Shaping a minibinder against a DUF4318 domain

The face of a β-sheet poses two chemical problems for a binder. Its nonpolar side chains need a cover of matching shape, while its exposed backbone and charged groups need partners to replace any water they lose. Here the sheet belongs to a DUF4318 domain-containing protein from the Terrabacteria group. All structures and outcomes below are computed predictions, untested by experiment.

Target sequence: MTEPTYILIRESSNESGYTAHPFPTETSAYAAMDCMVESDTAAIETTYHLSPRVEQVSSYKTQLIFDTIIAESDMTVKITYSVYAIEK

Starting binder, 70 residues: SDFYISAKDELKDAYEEIMKEVEEEVGENASDSEILSALKRLKSEDDSGDNARGIVYMLLIHYLEFQLAQ

Folding the sequences together gives this model.
């Protein structure tokens, strides 16, 4: 009998790949999510001179959303942060 | 080899497909290490672009790496 592991997944629509970050508790996973959202918001404001929107998509998903020009194309960038509990 | 994942309905089809592929490769009684190796290989070969499959790979791989490091 095992306790769940909580894994925070960060993905961005303008980047390939995902990052994954395991945590022993739900509280620590969501605290890390909040920290990432704040850090990414600050980076976006510095890089693009705009304020992204923060939307809670579900109880376990938050999105950071902004519109910009990447590789000379208009695009919507979405950074998605999700926490999943997993056990075997 | 069954895993419980929260929000399973969202990932259910991808999870079932991936675990079927793993079991076809390494068998139903494979060790966690063998399952991990298969998952890494399957992930590297997956060109579907399916977001749910991407998430399932990352969840299972990072869970198993965390458990095996204990």
């Amino acid at each position: 009998m095992t306790e769940p592991t909580y894994i925070l997944i960060r993905e961005s629509s303008n980047e390939s790949g995902y990052t994954a970050h395991p945590f022993p508790t739900e509280t620590s996973a969501y605290a890390a999510m909040d920290c990432m959202v704040e850090s990414d918001t600050a980076a976006i404001e510095t890089t693009y001179h705009l304020s992204p929107r923060v939307e809670q998509v579900s109880s376990y998903k938050t999105q950071l959303i902004f519109d910009t020009i990447i590789a000379e194309s208009d695009m919507t960038v979405k950074i998605t942060y999700s926490v999943y509990a997993i056990e075997k | 080899s069954d895993f419980y994942i929260s929000a399973k309905d969202e990932l259910k089809d991808a999870y079932e497909e991936i675990m079927k592929e793993v079991e076809e490769e390494v068998g139903e009684n494979a060790s966690d290490s063998e399952i991990l190796s298969a998952l890494k290989r399957l992930k590297s070969e997956d060109d579907s672009g399916d977001n749910a499959r991407g998430i399932v790979y990352m969840l299972l791989i990072h869970y198993l790496e965390f458990q095996l490091a204990q």

The binder pairs its first strand with the target strand carrying Ala85 and Glu87, and lays its third helix across the sheet. Mutations always refer to the binder, and each trial is made from, and compared with, the running best.

Trial 1 makes D2N in the first strand, where Asp2 only grazes target Lys88. Predicted affinity is essentially unchanged, and the starting design stays. The asparagine brushes target Glu87 and Lys88, so the charge here probably matters little.

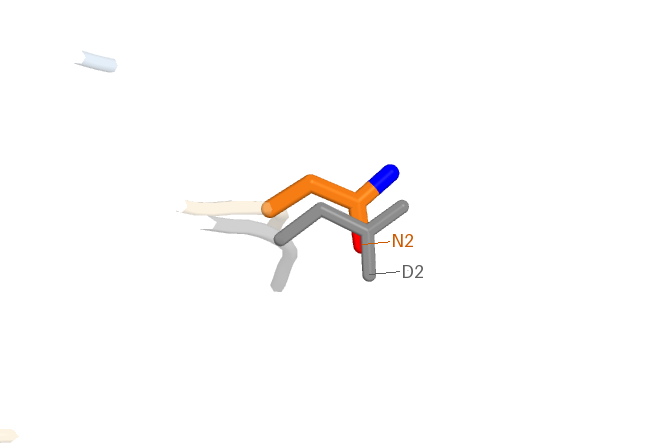
D2N, with the old side chain gray and the new one orange; target residues, blue in other close-ups, are too distant to appear. Each close-up shows one of several predicted models, with close polar atoms joined by dashes; only those that persist from model to model count as bonds in the text.

Trial 2 is N51V + Y63D, both in the third helix. Asn51 hydrogen-bonds to target Glu11 and Tyr18, while Tyr63 lies against target Thr5, Ile86, Glu87 and Lys88 and bonds to the Lys88 backbone. The modelled interface deteriorates sharply, and the binder cannot be placed reliably. Valine's side chain cannot hydrogen-bond, and aspartate would bring like charge near target Glu87, so either could be responsible.

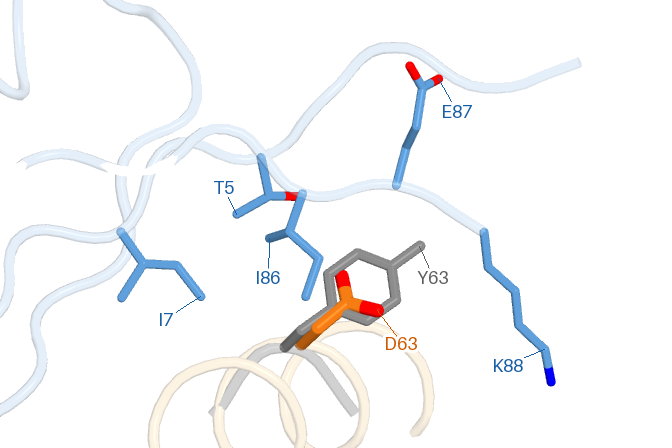
Y63D, laid onto the earlier pose, with target Thr5, Ile86, Glu87 and Lys88.

Trial 3 changes that same tyrosine alone, with Y63L. Predicted affinity is much lower. Leucine still touches target Ile86 and Glu87 but loses Thr5 and Lys88, suggesting that the ring's reach and its hydroxyl are useful.

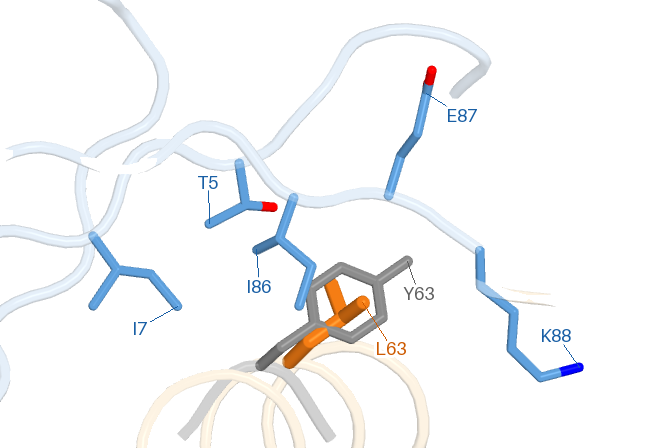
Y63L beside target Thr5, Ile86, Glu87 and Lys88.

Trial 4 makes A7G in the loop after the strand, where Ala7 rests against target Tyr60 and Tyr84. The modelled interface improves, and A7G enters the running best. Glycine makes no persistent target contact, so the contacts do not explain the gain; its backbone freedom may let the loop settle.

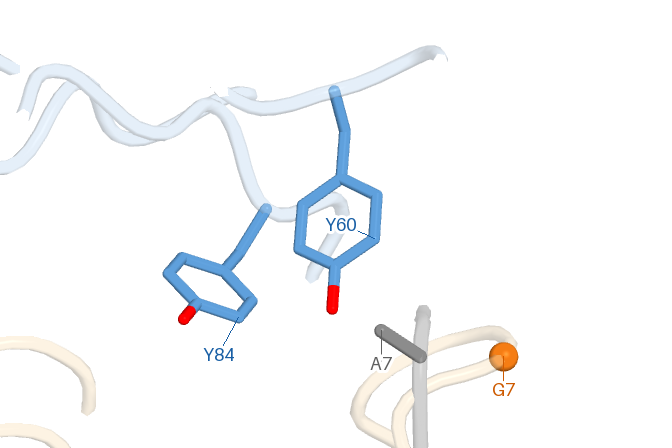
A7G near target Tyr60 and Tyr84.

Trial 5 is E10D + I55F + L60I. In the first helix, Glu10 hydrogen-bonds to target Tyr60 and forms a salt bridge with Lys61. In the third, Ile55 touches target Tyr18 and Tyr84, and Leu60 skims target Ile86. Predicted affinity is far lower, with no dependable binding geometry. The shorter acid may fall short of its partners, or the phenyl ring may crowd the tyrosines.

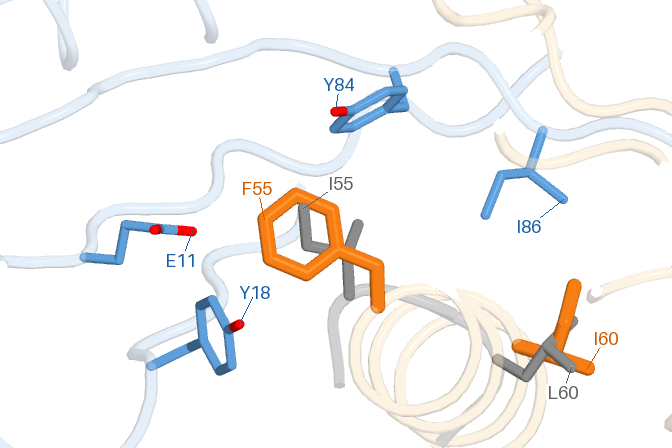
I55F + L60I with target Glu11, Tyr18, Tyr84 and Ile86.

Trial 6 is Y4K + K8D + F66Y. Tyr4 pairs through its backbone with target Glu87, Lys8 in the loop leans on target Tyr60 and Tyr84, and Phe66 in the third helix covers target Thr5 and Pro22. Predicted affinity is higher, and all three mutations are carried forward. Lys4 and Tyr66 keep the old contacts, while Asp8 hydrogen-bonds to target Tyr60, which binder Glu10 releases, and forms a salt bridge with target Lys61. Better charge matching is a plausible reason, though no mutation is isolated.

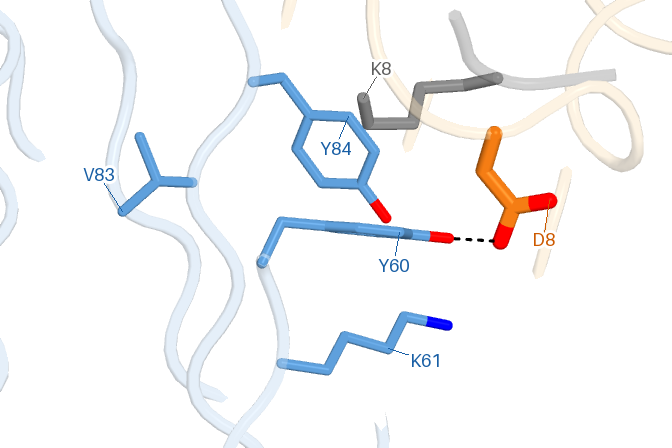
K8D beside target Tyr60, Lys61 and Tyr84.

Trial 7 is K4H + L59D + Y66K. Lys4 pairs with target Glu87, Tyr66 covers target Thr5 and Pro22, and Leu59, midway along the third helix, sits among target Ile7, Ile9, Tyr84 and Ile86. The modelled interface deteriorates severely, leaving the binder's placement uncertain. Burying a carboxylate in that nonpolar patch is the likeliest cause, although the other mutations may contribute.

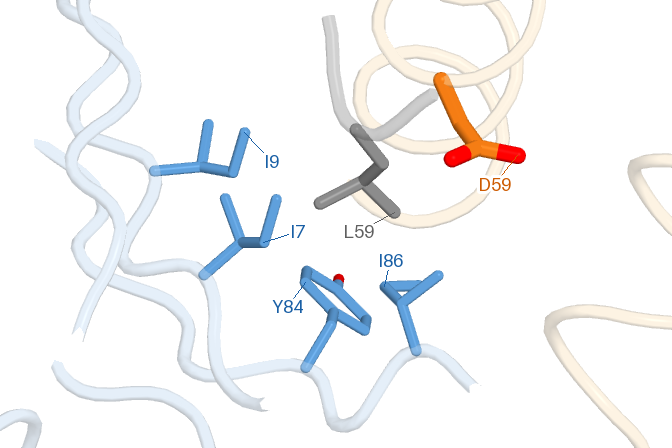
L59D among target Ile7, Ile9, Tyr84 and Ile86.

Trial 8 makes S6I in the strand, where Ser6 bonds to the backbone of target Ala85 through both its backbone and its hydroxyl. Predicted affinity is lower. Isoleucine keeps the strand pairing and touches target Ala85 and Glu87, but the hydroxyl bond is gone, as is binder Asp8's salt bridge. The extra packing apparently does not repay those losses.

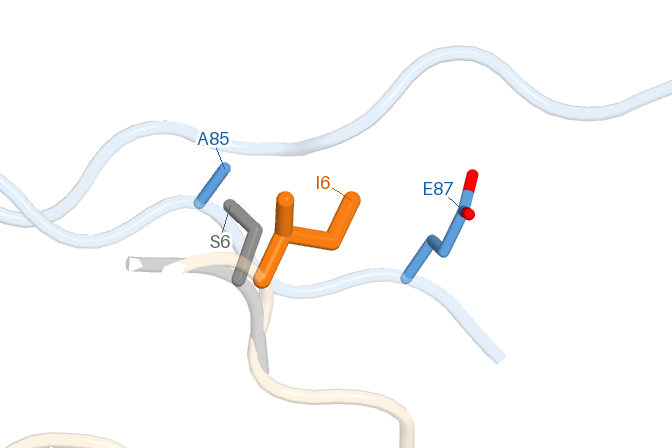
S6I next to target Ala85 and Glu87.

Trial 9 is K4H + I5M + N51Y. Lys4 lies along target Glu87, its strand neighbour Ile5 touches target Tyr84 and Ile86, and Asn51 bonds to target Glu11 and Tyr18. The modelled interface deteriorates. In the binder, His4 keeps only the backbone pairing, Met5 loses target Tyr84, Tyr51 trades hydrogen bonds for packing, and Asp8 loses its partners. Any of these could account for the decline.

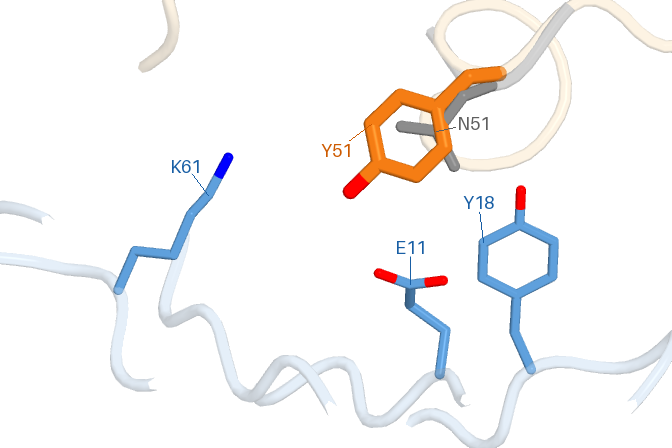
N51Y with target Glu11, Tyr18 and Lys61.

Trial 10 is D8Y + M58F + L59Y. Asp8 engages target Tyr60 and Lys61, Met58 in the third helix stretches over target Tyr18, Thr19 and Ala20, and Leu59 fills the nonpolar patch. Predicted affinity is much lower, and no convincing complex forms. The rings may be too bulky, and tyrosine cannot replace a salt bridge.

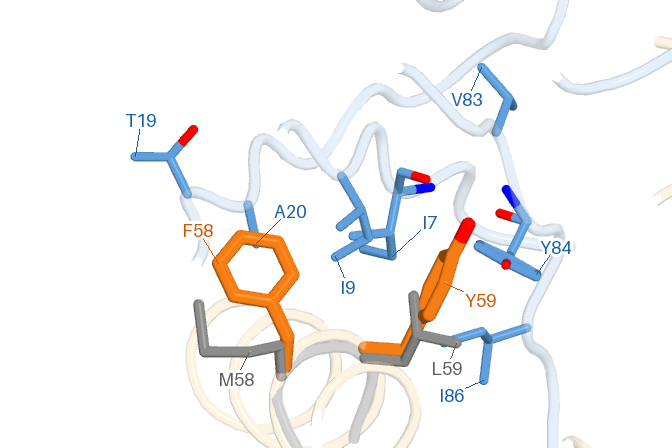
M58F + L59Y, laid onto the earlier pose, with target Ile7, Ile9, Ala20, Tyr84 and Ile86.

Trial 11, I5V + L59T, alters two residues that both touch target Tyr84 and Ile86. The modelled interface deteriorates greatly, and its new contacts cannot be trusted. Both replacements are smaller and threonine is polar, so the patch is probably left poorly covered.

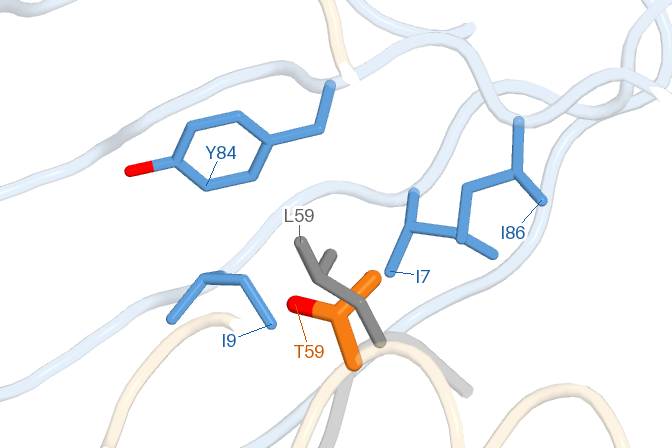
L59T facing target Ile7, Ile9, Tyr84 and Ile86.

Trial 12 is F3H + I55V + M58F. Phe3 in the strand rests on target Lys88, Ile55 on target Tyr18 and Tyr84, and Met58 on target Tyr18 through Ala20. Predicted affinity is far lower, with no settled position for the binder. Shrinking one helix residue while stiffening another may spoil the fit, but the effects cannot be separated.

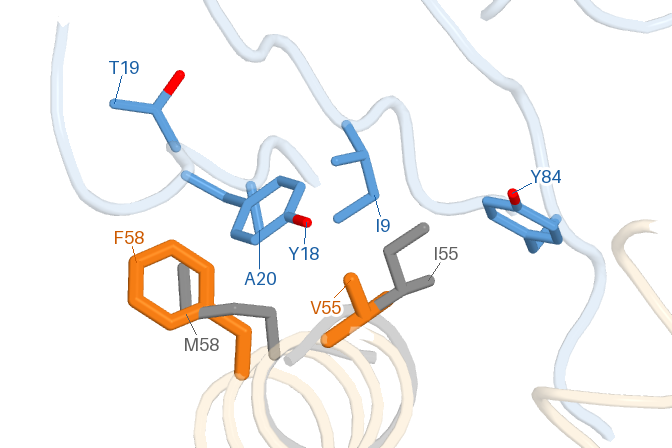
I55V + M58F with target Tyr18, Thr19, Ala20 and Tyr84.

Trial 13 makes I5V alone, trimming a carbon from the side chain that meets target Tyr84 and Ile86. The modelled interface deteriorates sharply. Valine reaches only target Ile86, and binder Leu59 loses its own contact there, suggesting that strand and helix pack as a unit. The decline in trial 11 therefore need not come from L59T.

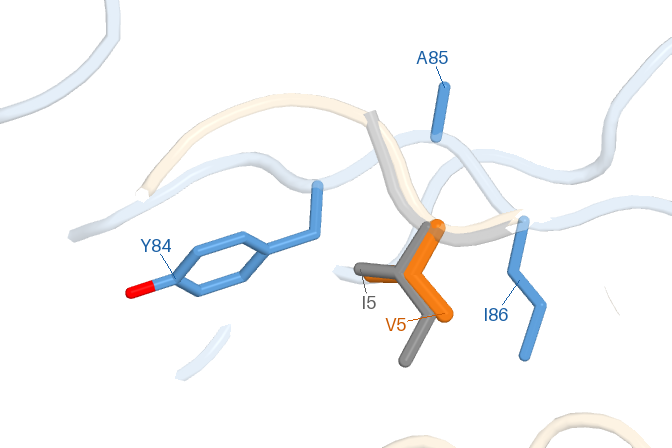
I5V beside target Tyr84, Ala85 and Ile86.

Trial 14 makes L59F, where leucine contacts target Ile7, Ile9, Tyr84 and Ile86. Predicted affinity is much lower, and the binder finds no reliable seat. Phenylalanine is also nonpolar, so size or shape is the likely problem.

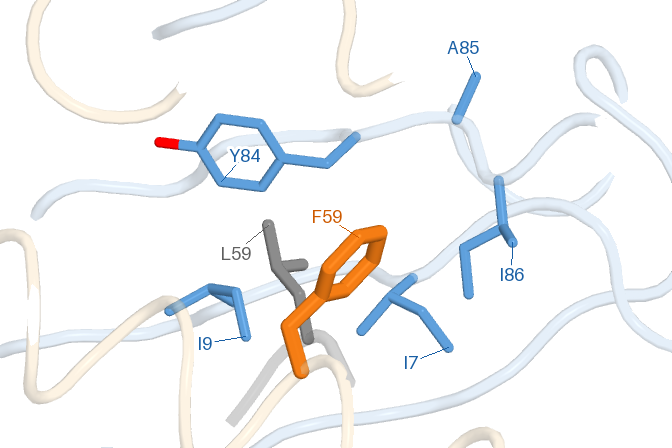
L59F among target Ile7, Ile9, Tyr84 and Ile86.

Trial 15 is L59I + H62T. Leu59 occupies the same patch, and His62, a helical turn away, touches only target Ala20. The modelled interface improves, and both mutations join the running best. Ile59 keeps leucine's partners, while Thr62 meets target Ile7, Ala20, His21 and Pro22, and binder Phe3 gains target Ile86. The compact threonine may let the helix sit closer, though the credit belongs to the pair.

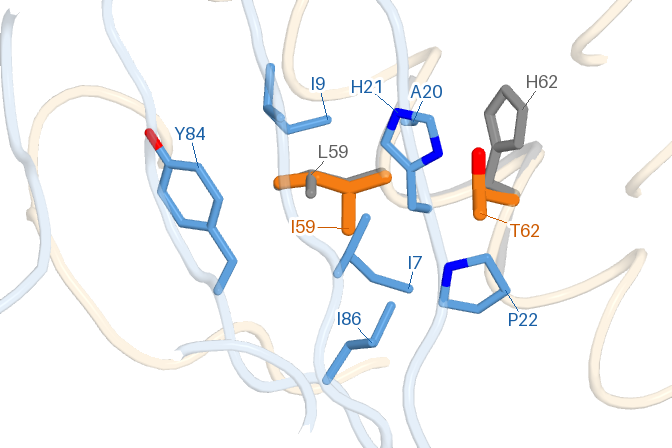
L59I + H62T with target Ile7, Ile9, Ala20, His21, Pro22, Tyr84 and Ile86.

Trial 16 makes I5V in this new background, where Ile5 still touches target Tyr84 and Ile86. Predicted affinity is lower. Valine again misses target Tyr84, supporting the idea that this contact matters.

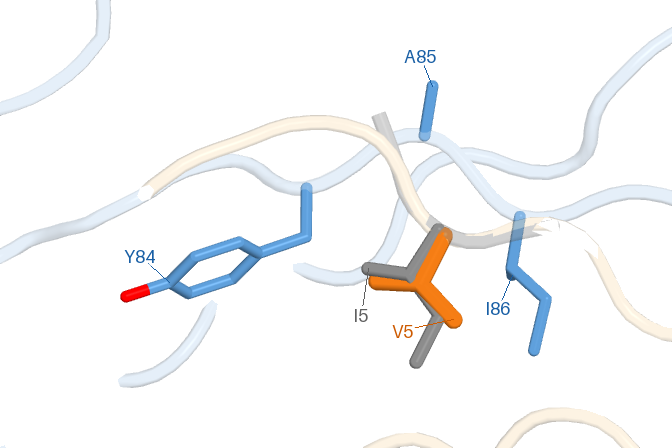
I5V near target Tyr84, Ala85 and Ile86.

Trial 17 is I55F + T62F + Y66I. Along the third helix, Ile55 meets target Tyr18 and Tyr84, Thr62 meets target Ile7 and Ala20 through Pro22, and Tyr66 meets target Thr5 and Pro22. The modelled interface deteriorates severely, and no trustworthy arrangement emerges. The new rings might lift the helix off the sheet, and losing the tyrosine may add to the cost.

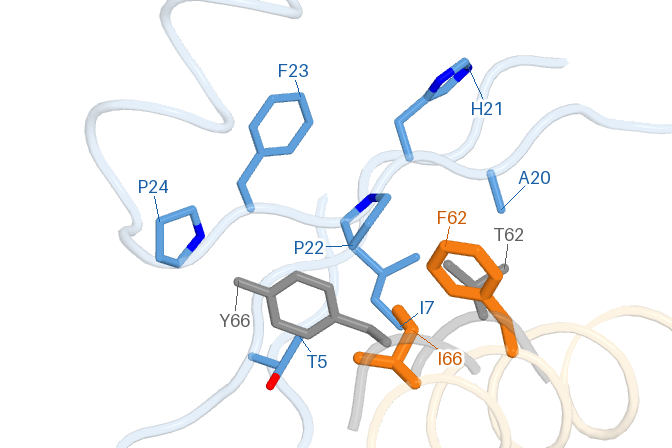
T62F + Y66I with target Thr5, Ile7, Ala20, His21 and Pro22.

The overall best is the design from trial 15, carrying Y4K + A7G + K8D + L59I + H62T + F66Y. Its interface is confidently modelled, and its predicted affinity is far higher than the starting design's.

Final sequence: SDFKISGDDELKDAYEEIMKEVEEEVGENASDSEILSALKRLKSEDDSGDNARGIVYMILITYLEYQLAQ

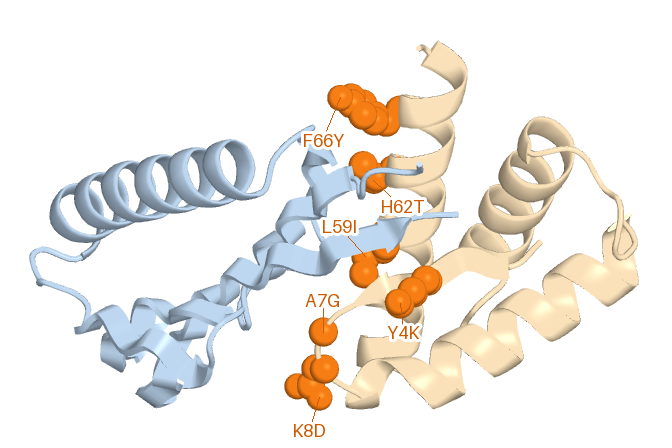
The final complex, with the target pale blue, the binder pale orange and the side chains that differ from the start as orange spheres.

The predictions favor a binder strand whose positions 4 and 6 pair with the backbone of target Glu87 and Ala85, with serine preferred to isoleucine at 6 and glycine to alanine at 7. Binder Ile5 and a leucine-sized aliphatic residue at 59 cover the target's nonpolar patch of Ile7, Ile9, Tyr84 and Ile86. The binder helix does best with tyrosine at 63 and, on the evidence of combined mutations, Asn51, Ile55, Met58, a compact residue at 62 and an aromatic one at 66. At the rim, binder Glu10 and Asp32 complement target Lys61 and Lys88. The predictions disfavor shortening binder position 5 or placing a ring at 59 and, less certainly, polar residues at 59 or phenylalanine at 55, 58 or 62.